# Designing a minibinder for a bacterial helix-turn-helix XRE-family like protein

Target sequence: MNDNNFIEELKQKREEYGVTQTRLAVACGISRTYFNQIENGIAFPSAELKQTIEKQIERFNPQEPLFLLIDYFRVRFPTTDAAKRVPREP

Starting binder: SISREEFVEILREGVEMLREARRRLGERSPRYLRDVEEVLEEMIDIVEGKGGDLRRAERAIRRLEREESPVVKEVVRILRALLRALQQ

A model of the two together, with the target as the first chain:
Amino acid sequence: MNDNNFIEELKQKREEYGVTQTRLAVACGISRTYFNQIENGIAFPSAELKQTIEKQIERFNPQEPLFLLIDYFRVRFPTTDAAKRVPREP
Amino acid sequence: SISREEFVEILREGVEMLREARRRLGERSPRYLRDVEEVLEEMIDIVEGKGGDLRRAERAIRRLEREESPVVKEVVRILRALLRALQQ
């Protein structure tokens, strides 16, 4: 089911990035208890909340700053032959 | 083409992006963010004539080259291209 795939990806990313349920819940504007219920499949978040969670967790991705830096340099340094885009897929 | 002032402005913005990211990530900030910042800071000092150190920049790049991450490898490619441009 789509909710199982969402939960599995959420757990994997949260553990990979080393962010606690509390920190991510605060970033998403919900309680830690509600976040825990979502992660355990007890609560079923709206599509909007899923999008919010997916957006907020990426702020804790340790590679994201380098993707942003690469994109910025490619826009600003047109003489570097760096026009090729780096795929964002990890 | 880019003026020296513009080149420095772009590098300074990159430094600020990395500093903000390191503050956000805190103790979990990977070392490669500091290494990239260090390279950019040395480049700025070189362009501005403030005693930048190419050896320090190169050592930081060598540390970055030990990373297996594709995004770090792409940053290294860009940093080396920028260093070559500085020497012209």

All structures and binding outcomes here are computed predictions, not measurements.

## The helices facing target Pro65 to Phe77

Trial 1 makes Ile10Glu and Ile78Ala in the starting binder, our first template (the best design so far). The prediction is poorer binding. Ile10 packs against target Tyr72, Phe73, Arg76 and Phe77. In a shifted pose, Glu10 forms salt bridges with target Arg76 and Arg85 but leaves Phe73, while Ala78 loses target Ile70. The new charge pairs may not repay the lost hydrophobic packing.

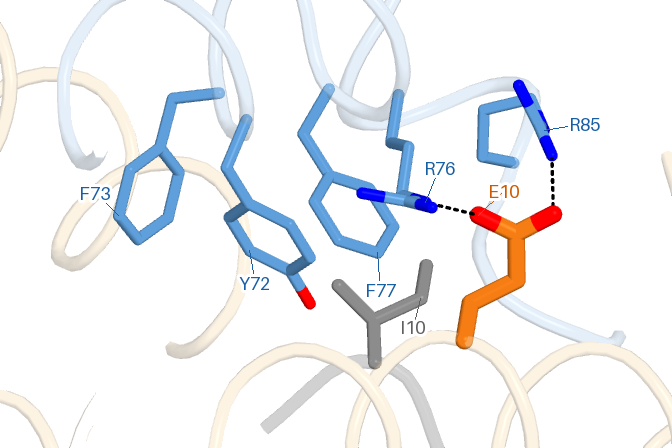
Ile10Glu beside target Tyr72, Phe73, Arg76, Phe77 and Arg85, with the old side chain gray, the new one orange and target residues blue. Dashes in these pictures mark polar contacts in a single prediction; the description keeps to bonds found in a majority of the models.

Trial 2 combines Ile2Leu, Leu18Phe, Leu40Ala and Leu82Met, which our model suggests hinders recognition. Positions 2 and 82 keep their partners, and Phe18 adds target Pro65 and Leu66 to its Leu69 contact. However, Ala40 no longer reaches target Phe73 and binder Leu11 slips off Phe77, so thinner coverage of these rings is one possible cost.

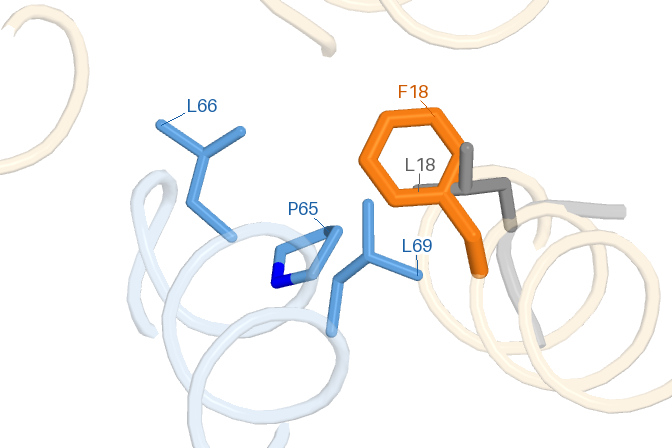
Leu18Phe with target Pro65, Leu66 and Leu69.

Trial 3 tries Ile10Leu, Leu25Phe, Leu33Tyr and Glu74Phe. The computed binding verdict is worse. Leu10 keeps the same partners, Phe25 spreads from target Phe60 onto Asn61, Pro62 and Pro65, and Tyr33 hydrogen-bonds to the Pro62 backbone. But Phe74 gives up a salt bridge to target Arg74 and the pose shifts, so the extra aromatic bulk may fit poorly.

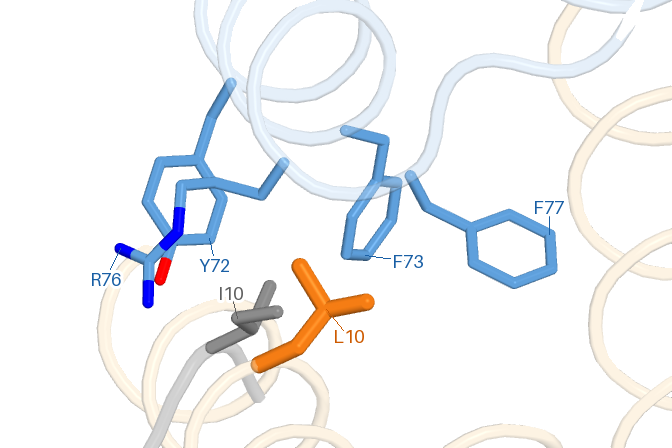
Ile10Leu among target Tyr72, Phe73, Arg76 and Phe77.

## Around target Arg59 to Ile70

In trial 4, the Leu25Ile and Leu82Met variant shows improved predicted binding and becomes the template. Leu25 packs only on target Phe60. Ile25, branched closer to its backbone, also reaches Pro62, and that backbone hydrogen-bonds to target Arg23. Met82 keeps target Phe73 and Phe77. The pose shifts, and binder Glu9 pairs with target Arg76. A snugger fit at 25 is plausible, though neither mutation is tested alone.

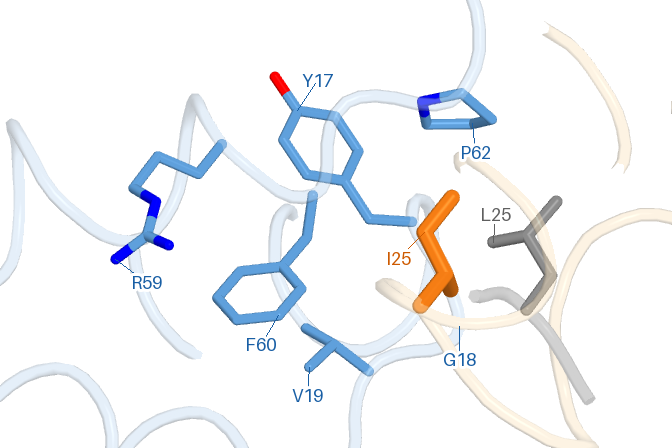
Leu25Ile with target Tyr17, Gly18, Val19, Arg59, Phe60 and Pro62.

Trial 5 sets Val75Glu and Gln87Arg against this template, and the prediction comes out worse. Val75 sits on target Leu66 and Ile70, whereas Glu75 sits on Leu69 and Ile70. Position 87 only grazes the target either way, so the likelier problem is a carboxylate, costly to strip of water, on a greasy patch.

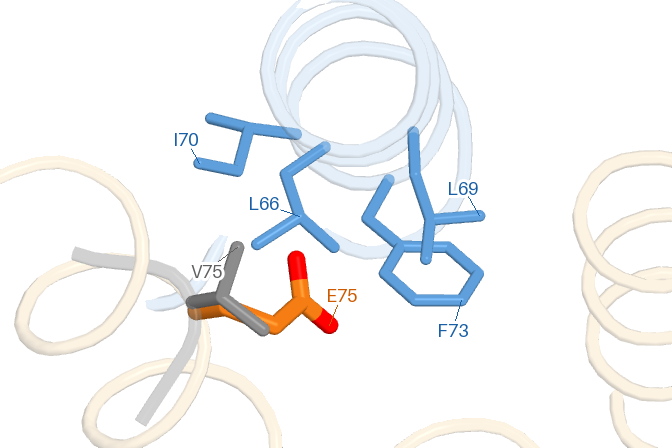
Val75Glu beside target Leu66, Leu69, Ile70 and Phe73.

When trial 6 models Arg24Glu with Gln87Arg, the complex is greatly destabilized. Arg24 hydrogen-bonds to the backbone of target Arg59 and packs on Phe60. Glu24 loses both contacts despite gaining a salt bridge to Arg59, and Arg87 makes no lasting contact. Complementary charge seems not to be enough here.

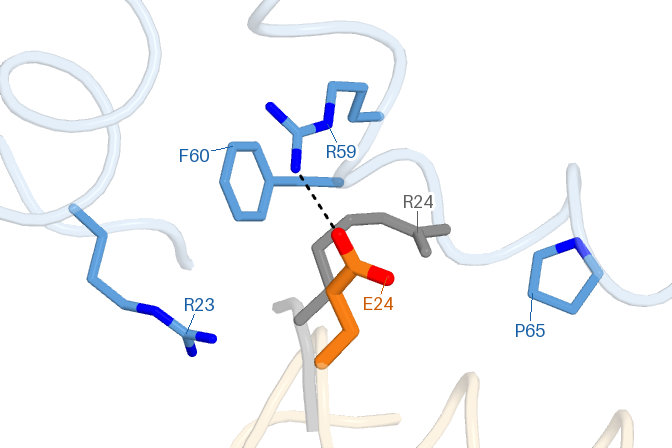
Arg24Glu with target Arg23, Arg59, Phe60 and Pro65.

Trial 7 makes Arg24Lys, Ile25Ser, Met82Phe and Ala85Phe, and the calculation suggests much poorer binding. Both new phenylalanines touch target Phe77, but small, polar Ser25 loses Phe60 and Pro62, and Lys24 has no stable contact. This end of the binder's first helix appears to lose its hold.

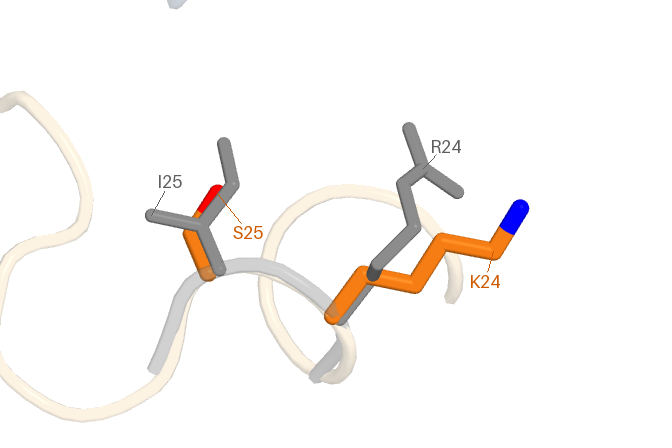
Ile25Ser and Arg24Lys, with the old binder overlaid on the new pose and no target residue near enough to draw.

For trial 8, our model suggests that Ile25Val with Val71Leu severely hinders recognition. Valine, one carbon shorter, keeps target Pro62 and gains Pro65, but loses Phe60 and the bond to target Arg23. Leu71 adds target Ile70 to its Gln63, Leu66 and Phe67 contacts. Either too little reach at 25 or too much bulk at 71 could be responsible.

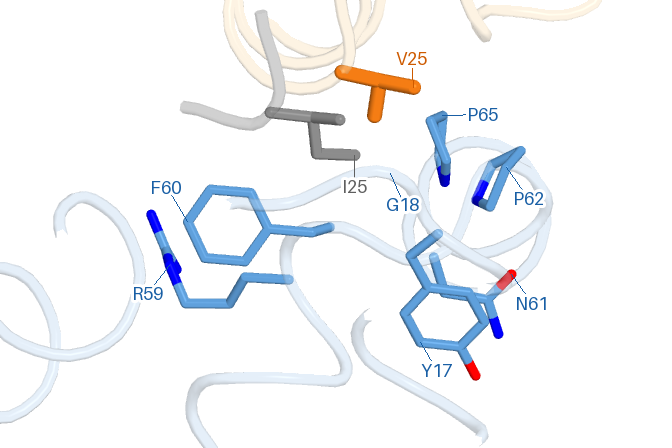
Ile25Val near target Tyr17, Gly18, Arg59, Phe60, Pro62 and Pro65.

## Both ends of the first helix and the target's tail

Trial 9 brings in Arg24Tyr, Pro30Ile, Ile78Ser and Gln88Trp. The predicted verdict is far worse. Trp88 packs on target Arg85 and Val86, and Tyr24 still contacts Arg59 and Phe60, though it loses the bond to the Arg59 backbone. Ser78 loses target Ile70, and binder positions 30 and 33 both leave Pro62. Gains at the target's tail apparently cannot offset these changes.

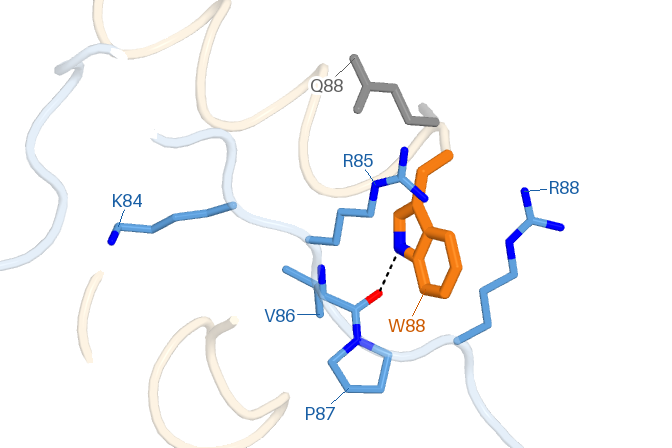
Gln88Trp alongside target Lys84, Arg85, Val86, Pro87 and Arg88.

In trial 10, the variant with Leu11Phe, Glu13Asp, Arg24Lys and Ile78Gly shows improved predicted binding, and all four mutations pass into the template. Leu11 has no lasting contact, whereas the larger Phe11 reaches target Phe73 and Phe77. Asp13 keeps its packing on target Tyr72, adding a hydrogen bond to it and a salt bridge to Arg76. Lys24, with Ile25 beside it this time, holds Phe60 and the Arg59 backbone.

Gly78 gives up target Ile70 and Phe73, so the lost packing at 78 need not explain trials 1 and 9. Binder Ile2 also gains target Arg85, Val86 and Pro87. No single mutation can take the credit.

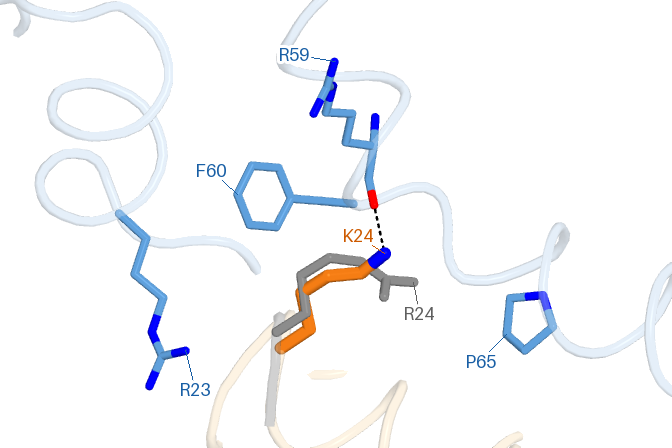
Arg24Lys with target Arg23, Arg59, Phe60 and Pro65.

Trial 11 compares Phe11Leu, Lys24Arg, Gly26Ala and Arg28Glu with the updated template, and is predicted to be far worse. Leu11 loses both target phenylalanines, and Arg24 trades Phe60 for a position close to the like-charged Arg59. Ala26 remains peripheral, while Glu28 gains a salt bridge to target Arg23. Binder Ile2 also leaves the tail, so several losses may contribute.

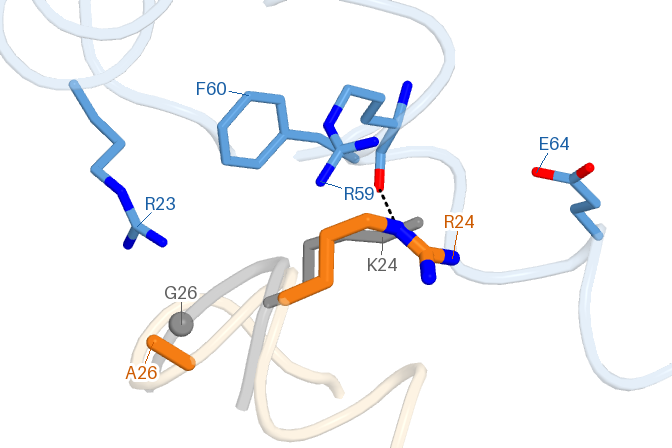
Lys24Arg and Gly26Ala near target Arg23, Arg59, Phe60 and Glu64.

## Around target Gly18, Pro62 and Leu66

When trial 12 models Leu18Phe, Tyr32Trp, Val72Ala and Ala81Leu, the complex is strongly destabilized. In the template, Tyr32 and Val72 pack on target Leu66, with Tyr32 also on Pro62, while Leu18 and Ala81 only brush the target. The variant has no reliable placement, so its contacts cannot tell us why it suffers.

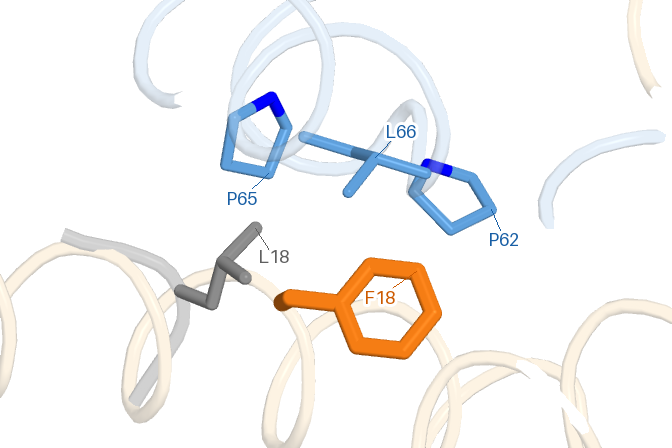
Leu18Phe with target Pro62, Pro65 and Leu66.

For Arg28Leu and Ser29Asp in trial 13, the calculation suggests much poorer binding. Leu28 keeps target Gly18, and Asp29 loses only a faint touch on Tyr17 and Gly18. Far away, binder Ile2 leaves the tail. The local contacts do not explain so large a drop.

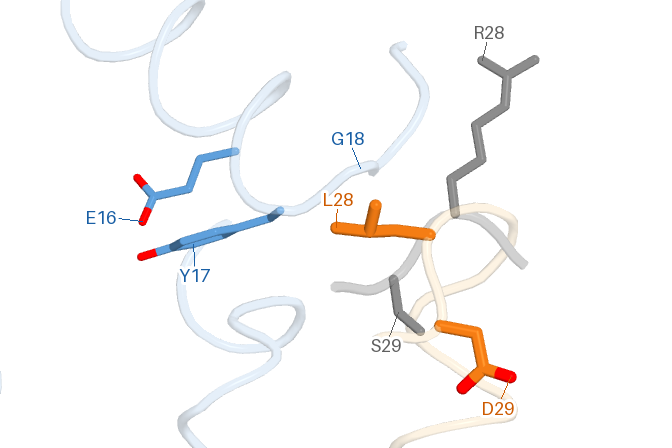
Arg28Leu and Ser29Asp near target Glu16, Tyr17 and Gly18.

Trial 14 pairs Ile25Arg with Val71Leu, which our model suggests greatly hinders recognition. Ile25 nestles against target Gly18, Phe60 and Pro62, but the long, charged Arg25 touches only Pro65. Leu71 swaps target Gln63 for Ile70. As in trial 8, losing Phe60 is a plausible cause, but both trials also carry Leu71.

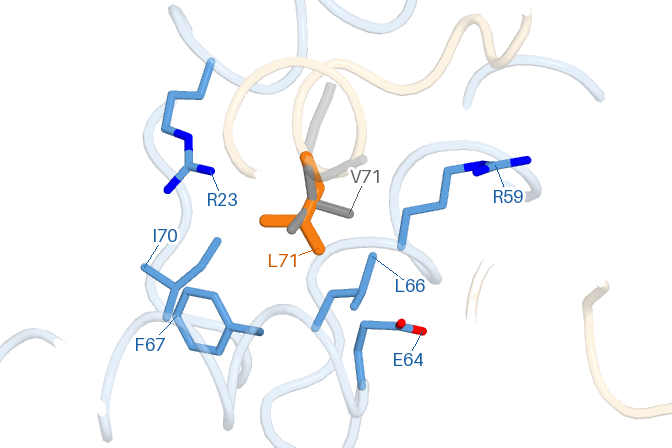
Val71Leu, with the old binder overlaid on the new pose, and target Arg23, Arg59, Glu64, Leu66, Phe67 and Ile70.

Trial 15 tries Asp13Glu, Arg23Phe, Ile25Val and Leu33Phe. The computed verdict is far worse. In the template, these binder positions respectively engage target Tyr72 and Arg76, target Arg23, the Phe60 site, and Pro62 and Leu66. The model cannot dock the variant with confidence, leaving the cause open.

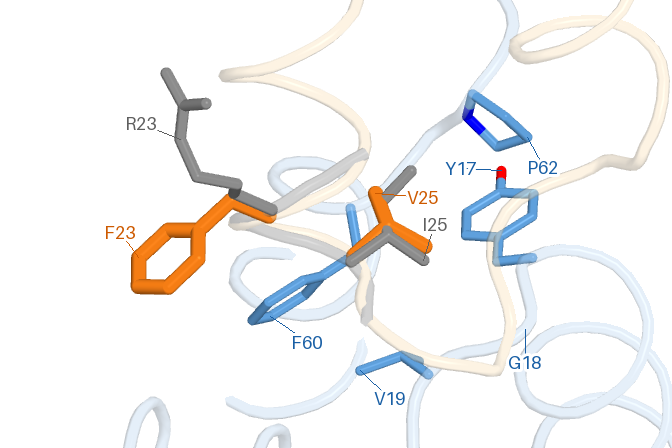
Ile25Val and Arg23Phe, overlaid on the earlier design's pose, with target Tyr17, Gly18, Val19, Phe60 and Pro62.

## The binder's periphery

In trial 16, the Arg23Glu, Ser29Gly, Tyr32His and Val47Ala variant shows sharply reduced predicted binding. Glu23 keeps its backbone bond to target Arg23, Gly29 stays marginal, and His32 retains target Pro62 and Leu66. The smaller Ala47 loses target Pro87, and binder Ile2 comes off Arg85 to Pro87, so a looser grip on the tail may matter.

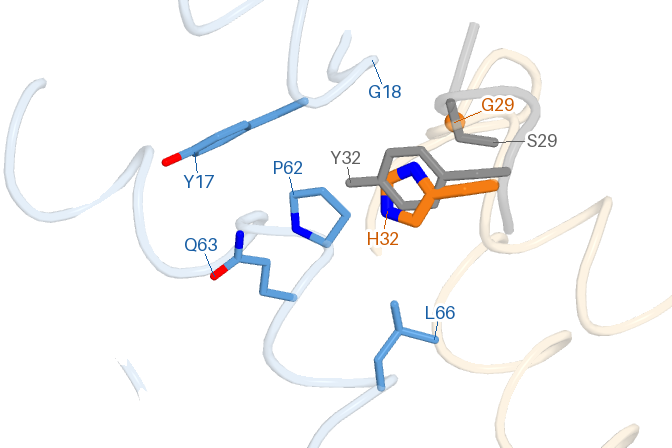
Tyr32His and Ser29Gly with target Tyr17, Gly18, Pro62, Gln63 and Leu66.

Trial 17 weighs Ser1Met, Phe7Leu, Lys24Arg and Glu74Ala against the template, and the prediction is worse. Met1 loses target Arg88, Leu7 keeps Phe77 but drops Val86 and Pro87, and Ala74 hardly reaches Ile70. Arg24 retains Phe60 but again lies near the positive charge of target Arg59. Lost tail packing and repulsion could both contribute.

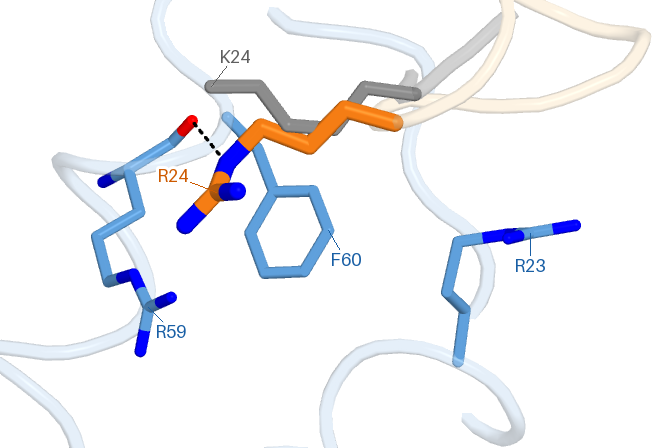
Lys24Arg beside target Arg23, Arg59 and Phe60.

## What this target wants from a binder

The best design comes from trial 10 and carries Leu11Phe, Glu13Asp, Arg24Lys, Leu25Ile, Ile78Gly and Leu82Met. It is predicted to bind far better than the start, with a confidently modeled interface.

Final binder: SISREEFVEIFRDGVEMLREARRKIGERSPRYLRDVEEVLEEMIDIVEGKGGDLRRAERAIRRLEREESPVVKEVVRGLRAMLRALQQ

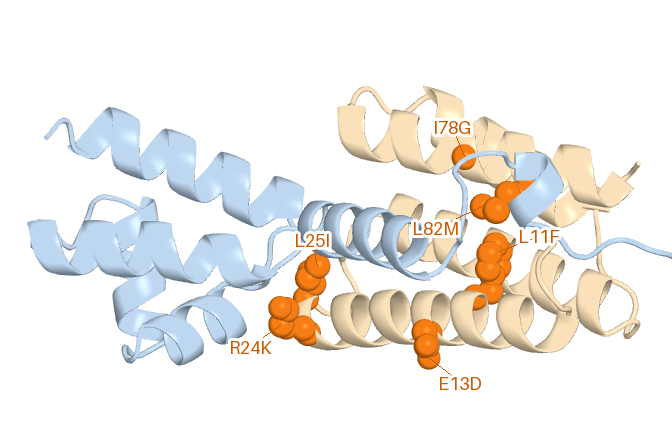
The final complex, with the target pale blue, the binder pale orange and side chains that differ from the start as orange spheres.

The predictions favor hydrophobic cover at three target sites, though every trial changes several residues at once. Binder Ile10 and Phe11 cover target Phe73 and Phe77. Ile25 fits against target Gly18, Phe60 and Pro62, with Pro30, Tyr32 and Leu33 also on Pro62. Binder Val71, Val72 and Val75 line the patch around target Leu66. Beyond these, binder Ile2, Phe7, Val47 and Met82 hold the tail around target Val86 and Pro87.

Polar side chains are favored alongside this packing: binder Glu9 and Asp13 for target Arg76, and Lys24 for the backbone of target Arg59.

The predictions argue against combinations that put acids at hydrophobic binder positions 10 or 75, replace Ile25, enlarge Val71 or release the tail. Extra salt bridges and larger aromatics repeatedly fail to rescue variants that lose existing contacts.